# Nanobody mutations against a SAM-dependent methyltransferase

The target was the SAM-dependent MTase RsmB/NOP-type domain-containing protein from unclassified Desulfobacteraceae, possibly a single domain of it.

Target sequence: MTGPRKAKLVELQKRTILRGYDLLKVKGTMVYATCTYHPLENEAVVDYLLKNREAELLPIETGPAGEPGLTQWQKEHYDRSLQKTVRFYPHRLDSVGFFMARIGKPG

Starting nanobody (both chains numbered sequentially): QVQLQESGGGLVQAGGSLRLSCAASGSTVSNLIMGWYRQAPGKQRELVAVISRGNTYYADSVKGRFTISRDNAKNTVYLQMDSLRPEDTAVYYCNALLGGGVSIEYWGQGTQVTVSS

Structure prediction before any mutation:
């Protein structure tokens, strides 16, 4: 899926992450996770939340195995705290990637 | 609501093996992102393994020693732990994420694994 359909999906994801955050109780946590690699569906969506709400990213302790989320992709710059998110790359050819962000609502 | 029940923990000598089980109810495990976390005394809870559809992920500290798997018929996720080391001593928690994108997170009660030297 490319072009206008991906842009429409990303806009839906942005609305959905804001709605999920707004329903979250103070000091609550939620997770944003996908089985895709594309930064527009992952880091960009989480960055959008951080720019529009007082959300915080919580660490996911993986040691050196996970790769931190991207803070830059092409001409886009994302919040530095996205380094607390994690990307997992498959070590098998028939697997897709995995992205996970743990999000807290500070109190 | 999704409920998760871990079992299979215990005391084992270094080099030994254990298999942890996480039985789920309230949703099918095929619809969940399932994972195992562990927390040693005085440390933060850390991710050990994740399974989602056909994808698995492992922390480097357990790669080659631990295997996560899923049995959809039994609605259960397993963590096979081989070549156990004292540093694997922790409470192991099953975790499930319901949904894609924004996910509701569920936790089990935890099961103790103790590896003696």
């Amino acid at each position: 899926m490319t072009g206008p359909r991906k842009a429409k999906l990303v806009e839906l994801q942005k609305r959905t992450i804001l709605r999920g955050y707004d329903l979250l109780k103070v000091k609550g946590t939620m997770v944003y996770a996908t089985c895709t690699y594309h930064p527009l569906e992952n880091e960009a969506v989480v960055d959008y939340l951080l720019k529009n709400r007082e959300a915080e990213l919580l660490p996911i302790e993986t040691g050196p195995a996970g790769e931190p989320g991207l803070t830059q992709w092409q001409k886009e710059h994302y919040d530095r705290s996205l380094q607390k998110t994690v990307r997992f790359y498959p070590h098998r050819l028939d697997s897709v990637g995995f992205f996970m962000a743990r999000i807290g609502k500070p109190g | 609501q999704v409920q998760l029940q871990e079992s299979g923990g215990g005391l084992v000598q270094a080099g030994g093996s254990l298999r942890l089980s996480c039985a789920a109810s309230g949703s099918t495990v095929s619809n969940l992102i399932m994972g195992w976390y562990r927390q040693a005394p005085g440390k933060q809870r850390e991710l050990v393994a994740v399974i989602s559809r056909g994808n698995t992920y492992y922390a480097d500290s357990v790669k080659g020693r631990f295997t996560i798997s899923r049995d959809n018929a039994k609605n259960t996720v397993y963590l096979q732990m081989d070549s156990l080391r004292p540093e694997d001593t922790a409470v192991y928690y099953c975790n499930a994420l319901l949904g894609g994108g924004v996910s509701i997170e569920y936790w089990g009660q935890g099961t103790q694994v103790t590896v003696s030297s």

All structures and binding effects below were computed rather than measured.

## Trial 1: V102E

With V102E adopted, the binder was predicted to hold the target far more loosely. V102, in CDR3, had rested against the target's helical residues T16 and I17, and the variant could not be placed reliably. A charged carboxylate was probably a poor substitute for a small hydrophobic group beside isoleucine. The starting design remained the parent.

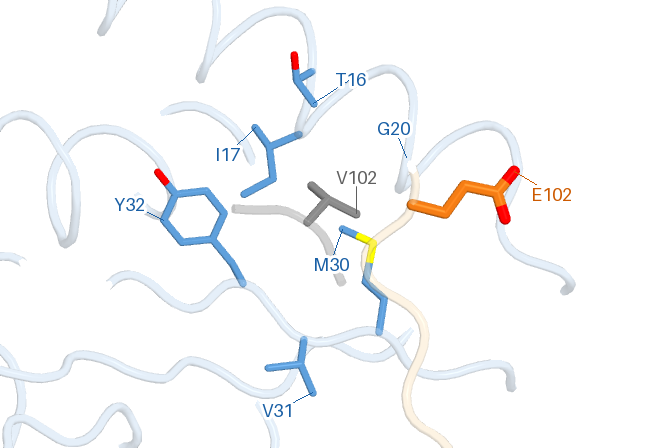
V102E overlaid on the parent's pose near target T16, I17 and M30, with the old side chain gray, the new one orange and target residues blue. Here and below, any dashes link polar atoms that lie close in one sampled model; the text counts only contacts that most of the models share.

## Trial 2: Y57N and E105S

Modeling suggested that, upon Y57N and E105S, the binder lost much of its affinity. The ring of Y57 in CDR2 had lain against target F88, while E105 in CDR3 had formed a salt bridge with target R102. The replacements offered neither ring nor charge, and no dependable pose emerged. Either loss could have been responsible, and both mutations were dropped.

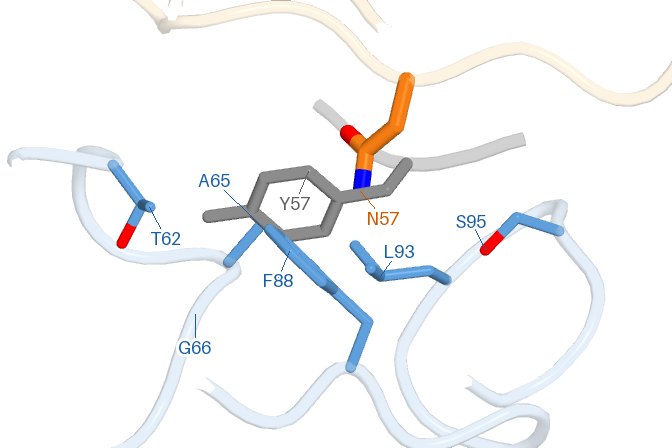
Y57N beside target T62, A65, G66 and F88.

## Trial 3: G54S and E105W

With G54S and E105W, the modeled complex seemed far more loosely bound. G54 in CDR2 had made no consistent contact, whereas tryptophan at 105 removed the acidic partner of target R102. That made E105W the likelier cause, although the pose was uncertain and a serine at 54 might also have altered the loop. The parent was kept.

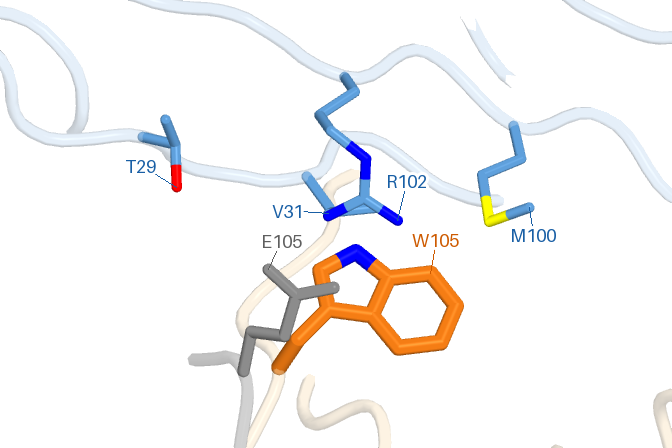
E105W overlaid on the parent's pose near target T29, V31, M100 and R102.

## Trial 4: G54Q and G101I

Introduced into the parent, G54Q and G101I produced a loss in predicted binding. G101 in CDR3 had shared a backbone hydrogen bond with A33, on a target strand. A β-branched isoleucine might have hindered that pairing, but the variant had no trustworthy pose, and the CDR2 glutamine could not be excluded as the cause. Neither was retained.

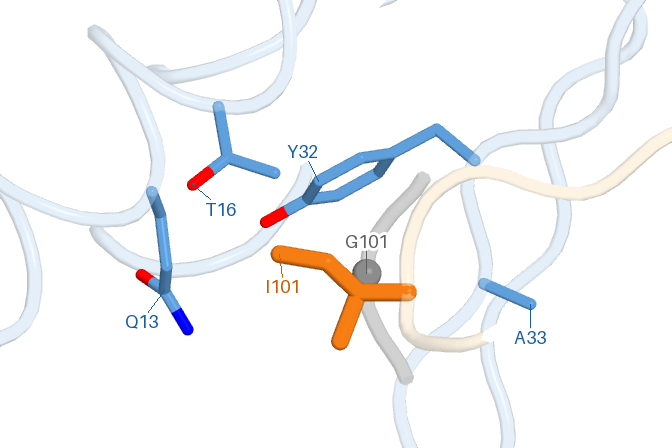
G101I near target Q13, T16, Y32 and A33.

## Trial 5: Y58T and G101D

Once Y58T and G101D were in place, the binder was predicted to bind about as before. D101 preserved the backbone bond to target A33 and added contact with target Y32, so glycine was not essential there. In CDR2, T58 gave up the tyrosine's faint contact with target A65.

Elsewhere, binder V102 reached target M30, and the backbone bond from framework L47 moved from target E61 to T62. Binder Y37 lost its hydrogen bond to target R102, and binder E46 left target E61. Gains and losses may have canceled, and the parent stayed unchanged.

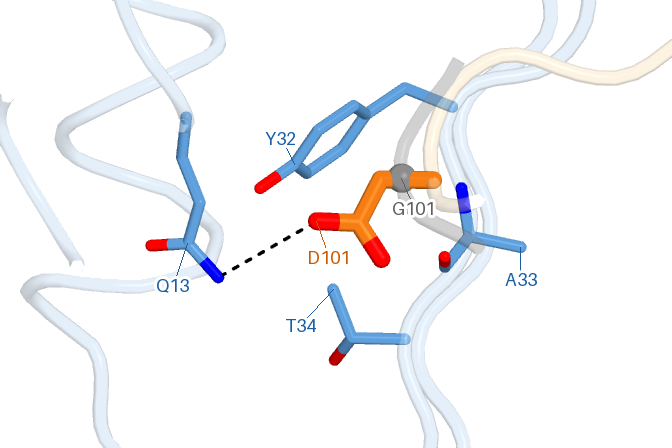
G101D with target Q13, Y32, A33 and T34.

## Trial 6: I33T and S103R

Modeling indicated that, upon I33T and S103R, the binder's affinity fell sharply. I33 in CDR1 had leaned on target F98, and S103 in CDR3 had hydrogen-bonded to target V31, backbone to backbone. Threonine made a greasy contact more polar, while arginine brought bulk and charge beside the target strand. Without a reliable pose, the two effects could not be separated. Both mutations were discarded.

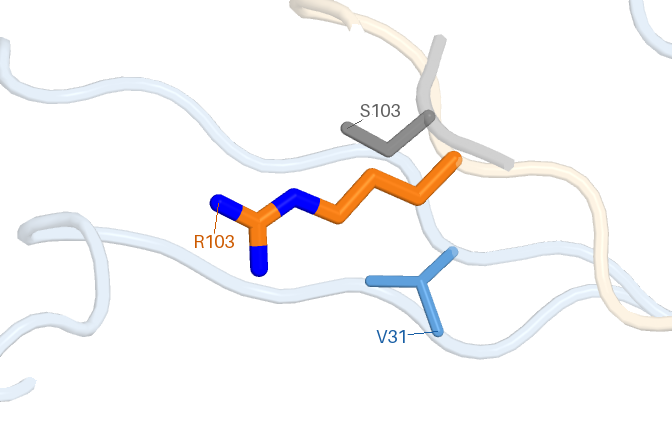
S103R next to target V31.

## Trial 7: I33L and V102N

With I33L and V102N, the predicted complex appeared much looser and had no well-defined arrangement. Leucine kept position 33 hydrophobic but changed the shape presented to target F98. Asparagine put a polar group where valine had met target T16 and I17. Taken with V102E, this suggested that the site disliked polarity even without charge, though I33L may have contributed. The pair was not kept.

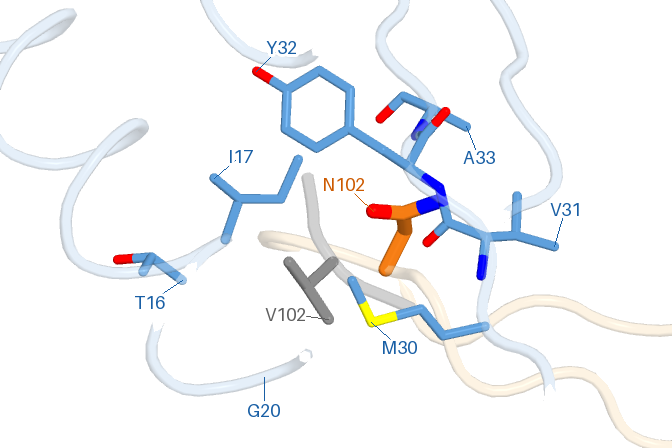
V102N overlaid on the parent's pose near target T16, I17, G20 and M30.

## Trial 8: I33L and S103N

Made in the parent, I33L and S103N caused a large loss in computed binding. Neither the contact with target F98 nor the backbone bond to target V31 could be confirmed, because the binder's placement was uncertain. Both changes were chemically modest, which hinted that at least one site was sensitive to shape. The parent was retained.

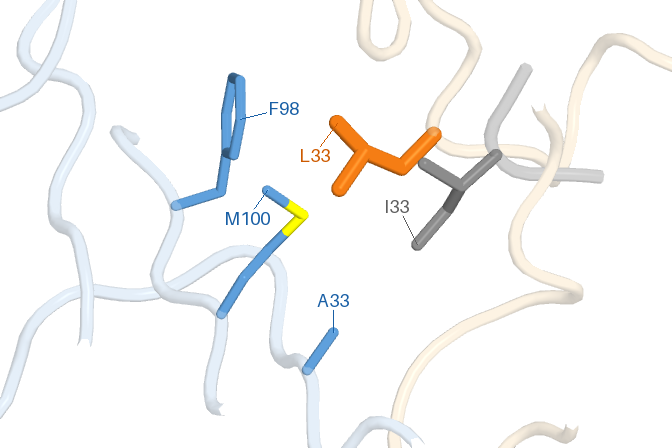
I33L near target A33, F98 and M100.

## Trial 9: S103L

With S103L alone adopted, the binder was predicted to bind far more weakly, with no credible pose. This isolated position 103. Serine's bond to target V31 used backbone atoms, which leucine also has, so the side chain probably mattered indirectly. Charged, polar and hydrophobic replacements had now all accompanied large losses, consistent with little room beside the strand. Serine stayed.

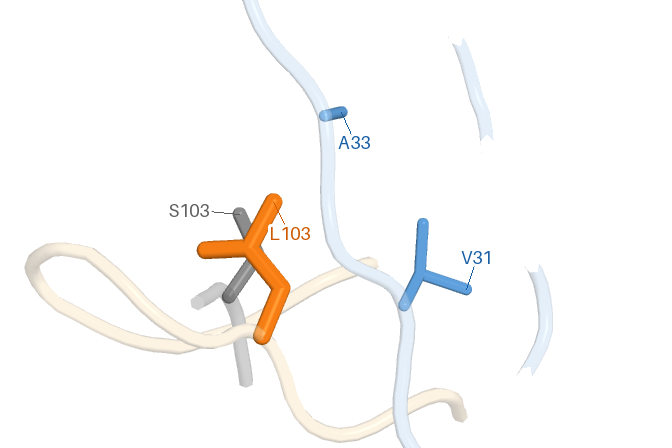
S103L beside target V31 and A33.

## Trial 10: Y57F and E105S

Modeling suggested that, upon Y57F and E105S, the binder lost a great deal of affinity. Phenylalanine kept the ring that had met target F88, yet the pose was as uncertain as in trial 2. The shared removal of the salt bridge to target R102 was the simplest explanation, although the tyrosine hydroxyl might also have mattered. Neither mutation went forward.

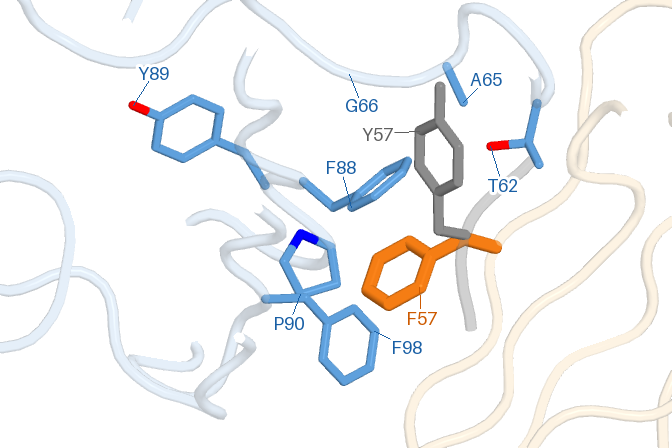
Y57F among target T62, A65, G66, F88 and F98.

## Trial 11: A59Y and G101F

With A59Y and G101F, the modeled complex seemed about as tightly bound as the parent. In CDR2, A59 had only grazed target T62 and A65, whereas Y59 settled against T62 and G63. F101 kept the backbone bond to target A33 and reached target L9, Q13 and Y32, while binder V102 gained target M30. Position 101 evidently had room for a ring, but the contacts did not explain why the extra surface brought no benefit. The parent stood.

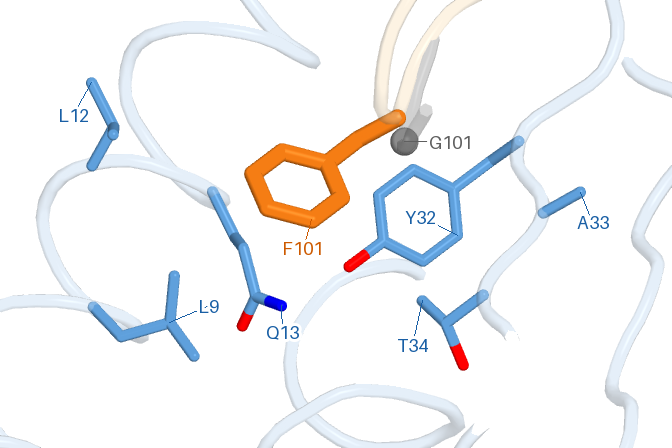
G101F with target L9, Q13, Y32 and A33.

## Trial 12: V102E and E105F

Introduced together, V102E and E105F produced a steep drop in predicted binding and left the pose unresolved. The pair put a charge at the site facing target T16 and I17 and removed the one facing target R102. V102E had been damaging enough alone, so little could be learned about phenylalanine at 105. Both were dropped.

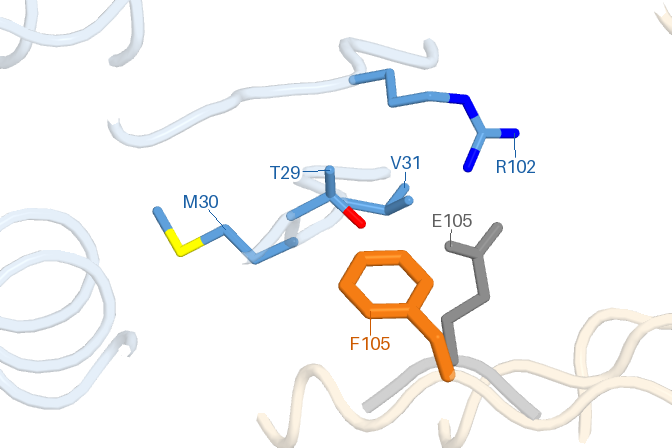
E105F overlaid on the parent's pose near target T29, V31 and R102.

## Trial 13: L98H and G100N

Once L98H and G100N were adopted in CDR3, the binder was predicted to bind more tightly. Neither leucine nor histidine at 98 touched the target consistently. G100 had brushed target A33, and N100 extended this light contact to T34 and C35.

Farther away, binder Q44 gained target E61, binder Y57 gained target G97 and binder V102 gained target M30, while binder D60 lost target P64. Replacing a flexible glycine may have steadied the loop, but neither mutation could be credited alone. This variant became the parent.

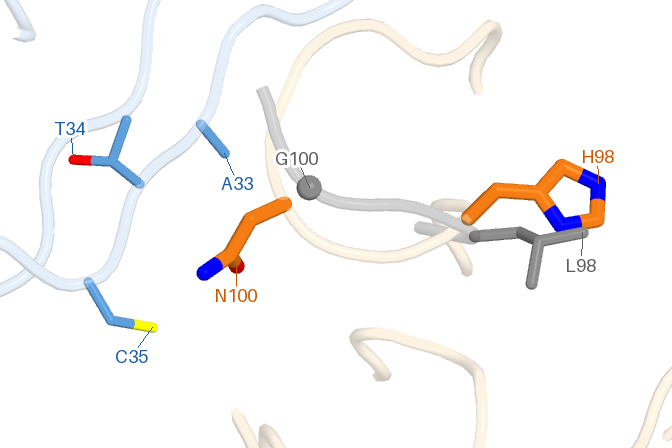
G100N and L98H with target A33, T34 and C35.

## Trial 14: T56S and N100R

Modeling suggested that, upon T56S and N100R, the binder roughly retained its affinity. Position 56 in CDR2 made no lasting contact with either side chain. The longer R100 lay more fully against target T34 and C35 than asparagine had. Position 100 therefore appeared to accept different polar residues without rewarding extra contact. The parent kept T56 and N100.

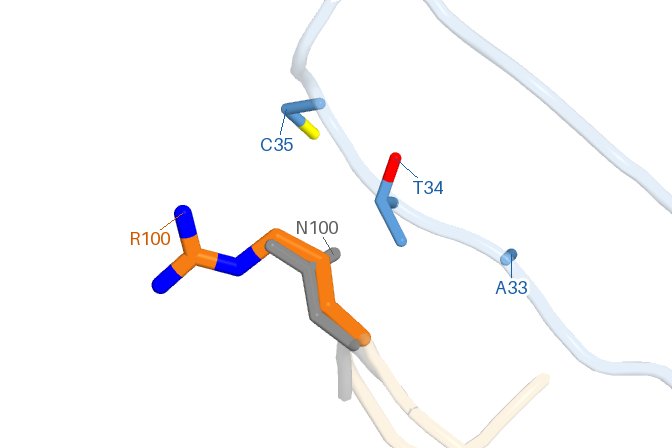
N100R against target A33, T34 and C35.

## Trial 15: S103F and E105D

With S103F and E105D, the computed complex seemed far looser and could not be positioned with confidence. E105 had touched target V31 as well as forming the salt bridge to target R102, and aspartate kept the charge with a shorter reach. Phenylalanine again enlarged position 103, whose backbone had paired with target V31. Given S103L, that alone could have explained the loss, leaving the effect of aspartate unknown. Neither was kept.

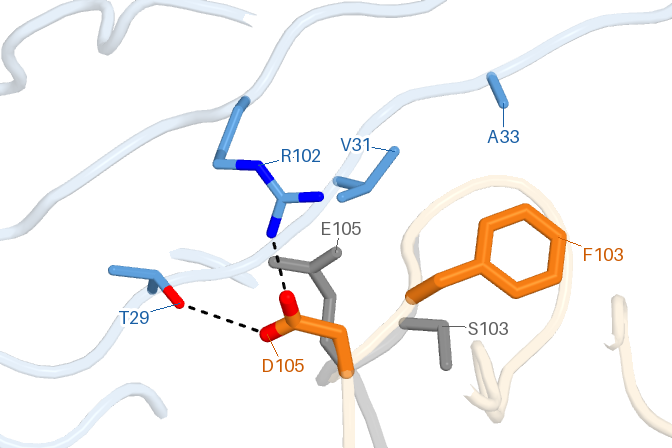
E105D and S103F near target T29, V31, A33 and R102.

## Trial 16: I33V

Introduced into the parent, I33V produced a loss in predicted binding. Valine still met target F98, but binder Y37 lost its hydrogen bond to target R102, binder E105 lay less closely against that arginine, and binder Y57 left target G97. Isoleucine's extra carbon may have helped seat the surrounding interface. I33 was retained.

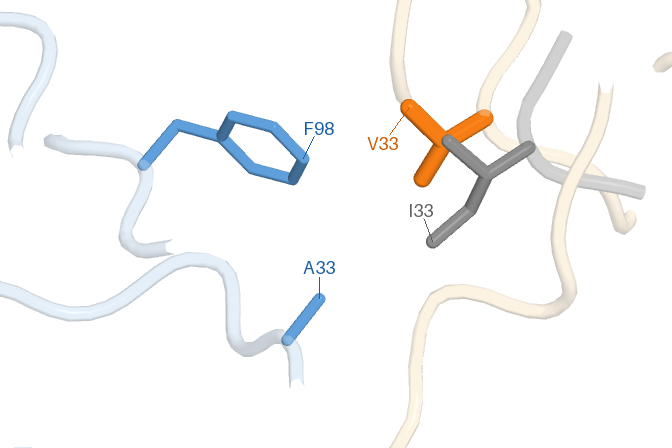
I33V beside target A33 and F98.

## Trial 17: G99L

With G99L adopted, the binder was predicted to grip the target more tightly. G99 in CDR3 had made no persistent contact, whereas leucine rested on C35 in a target loop, and binder I33 now touched that cysteine too. Binder L47 gained a backbone bond to target T62 and contact with A65. Binder Y37 lost its bond to target R102, and binder Q44 and E46 left target E61.

Covering the fairly nonpolar cysteine with aliphatic side chains plausibly outweighed those losses. The variant became the parent, carrying L98H, G99L and G100N.

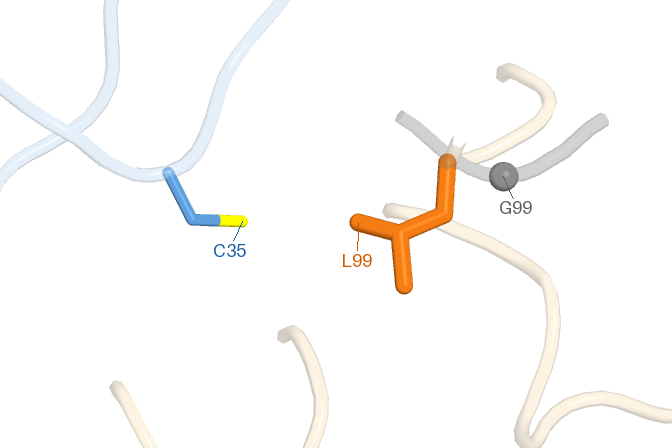
G99L next to target C35.

## Trial 18: L97F and N100V

Modeling suggested that, upon L97F and N100V in CDR3, the binder lost affinity. F97 kept leucine's contacts with target V31 and M100 and added A33. V100 skimmed target A33, whereas N100 had no regular contact in this parent.

The pose shifted, however. Binder V102 gained target T16, but binder I33 lost target C35, and binder L47 lost both its backbone bond to target T62 and its contact with A65. The larger ring may have displaced the binder, though the valine's role was not separated. Both were dropped.

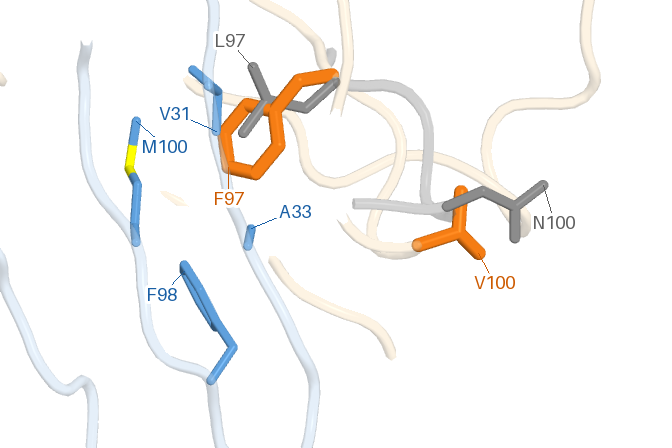
L97F and N100V near target V31, A33, F98 and M100.

## Trial 19: I33W and V102P

With I33W and V102P, the predicted complex seemed more loosely bound. W33 met target A33 and M100 instead of C35 and F98. P102 kept target M30 but exchanged I17 for T16 and G20. Binder R53 gained target C35 and binder L99 gained target T34, but the backbone bond from binder G101 to target A33 disappeared. Proline may have distorted the neighboring backbone, or tryptophan may have crowded the strand. The parent was kept.

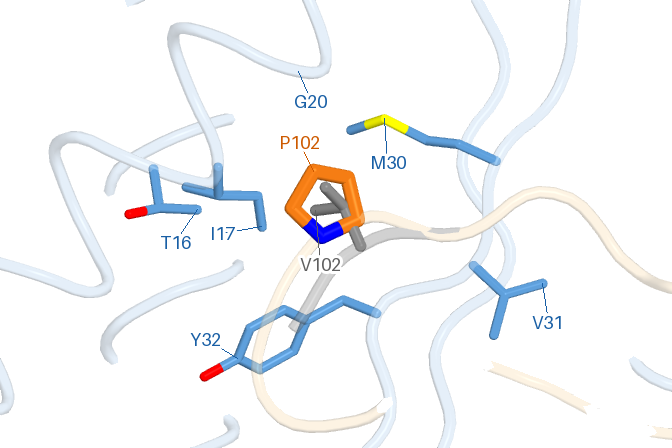
V102P with target T16, I17, G20 and M30.

## The resulting design and the target's preferences

The best design came from trial 17 and carried L98H, G99L and G100N. It was predicted to bind far better than the start, with moderate confidence in the modeled interface.

Final sequence: QVQLQESGGGLVQAGGSLRLSCAASGSTVSNLIMGWYRQAPGKQRELVAVISRGNTYYADSVKGRFTISRDNAKNTVYLQMDSLRPEDTAVYYCNALHLNGVSIEYWGQGTQVTVSS

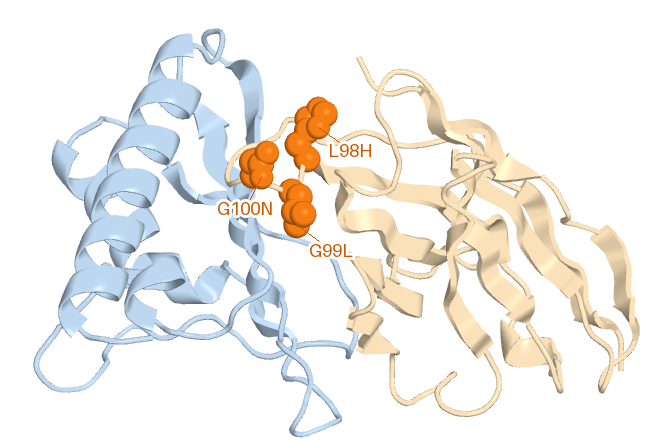
The whole final complex, with the target pale blue, the binder pale orange and side chains that differ from the start as orange spheres.

The predictions favored a CDR3 paired along the target strand, with binder G101 and S103 bonded to the backbones of target A33 and V31. Position 103 appeared to need a small residue, while 101 tolerated aspartate or phenylalanine in combination with other mutations. Valine suited binder position 102, against target I17 and M30. Glutamate at 105 supplied the salt bridge to target R102, and every variant lacking it fared badly, though it was never changed alone.

Around that strand, the models favored closely fitted hydrophobic groups: binder I33 against target F98 and C35, L97 against target V31 and M100, and L99 against target C35. Binder V50, S52, N55 and Y57 also surrounded target F98. Binder L47 and Y57 covered target A65 and F88 and hydrogen-bonded to the backbones of target T62 and G66, respectively.

The predictions argued against charge at binder position 102 and against enlarging 103 or shortening 33. Less directly, they disfavored other polar residues or proline at 102, rings at 33 or 97, and losing the acid at 105. Extra contact at 59, 100 or 101 brought no evident gain. The one mutation that improved predicted binding on its own placed leucine over target C35 while preserving the strand pairing.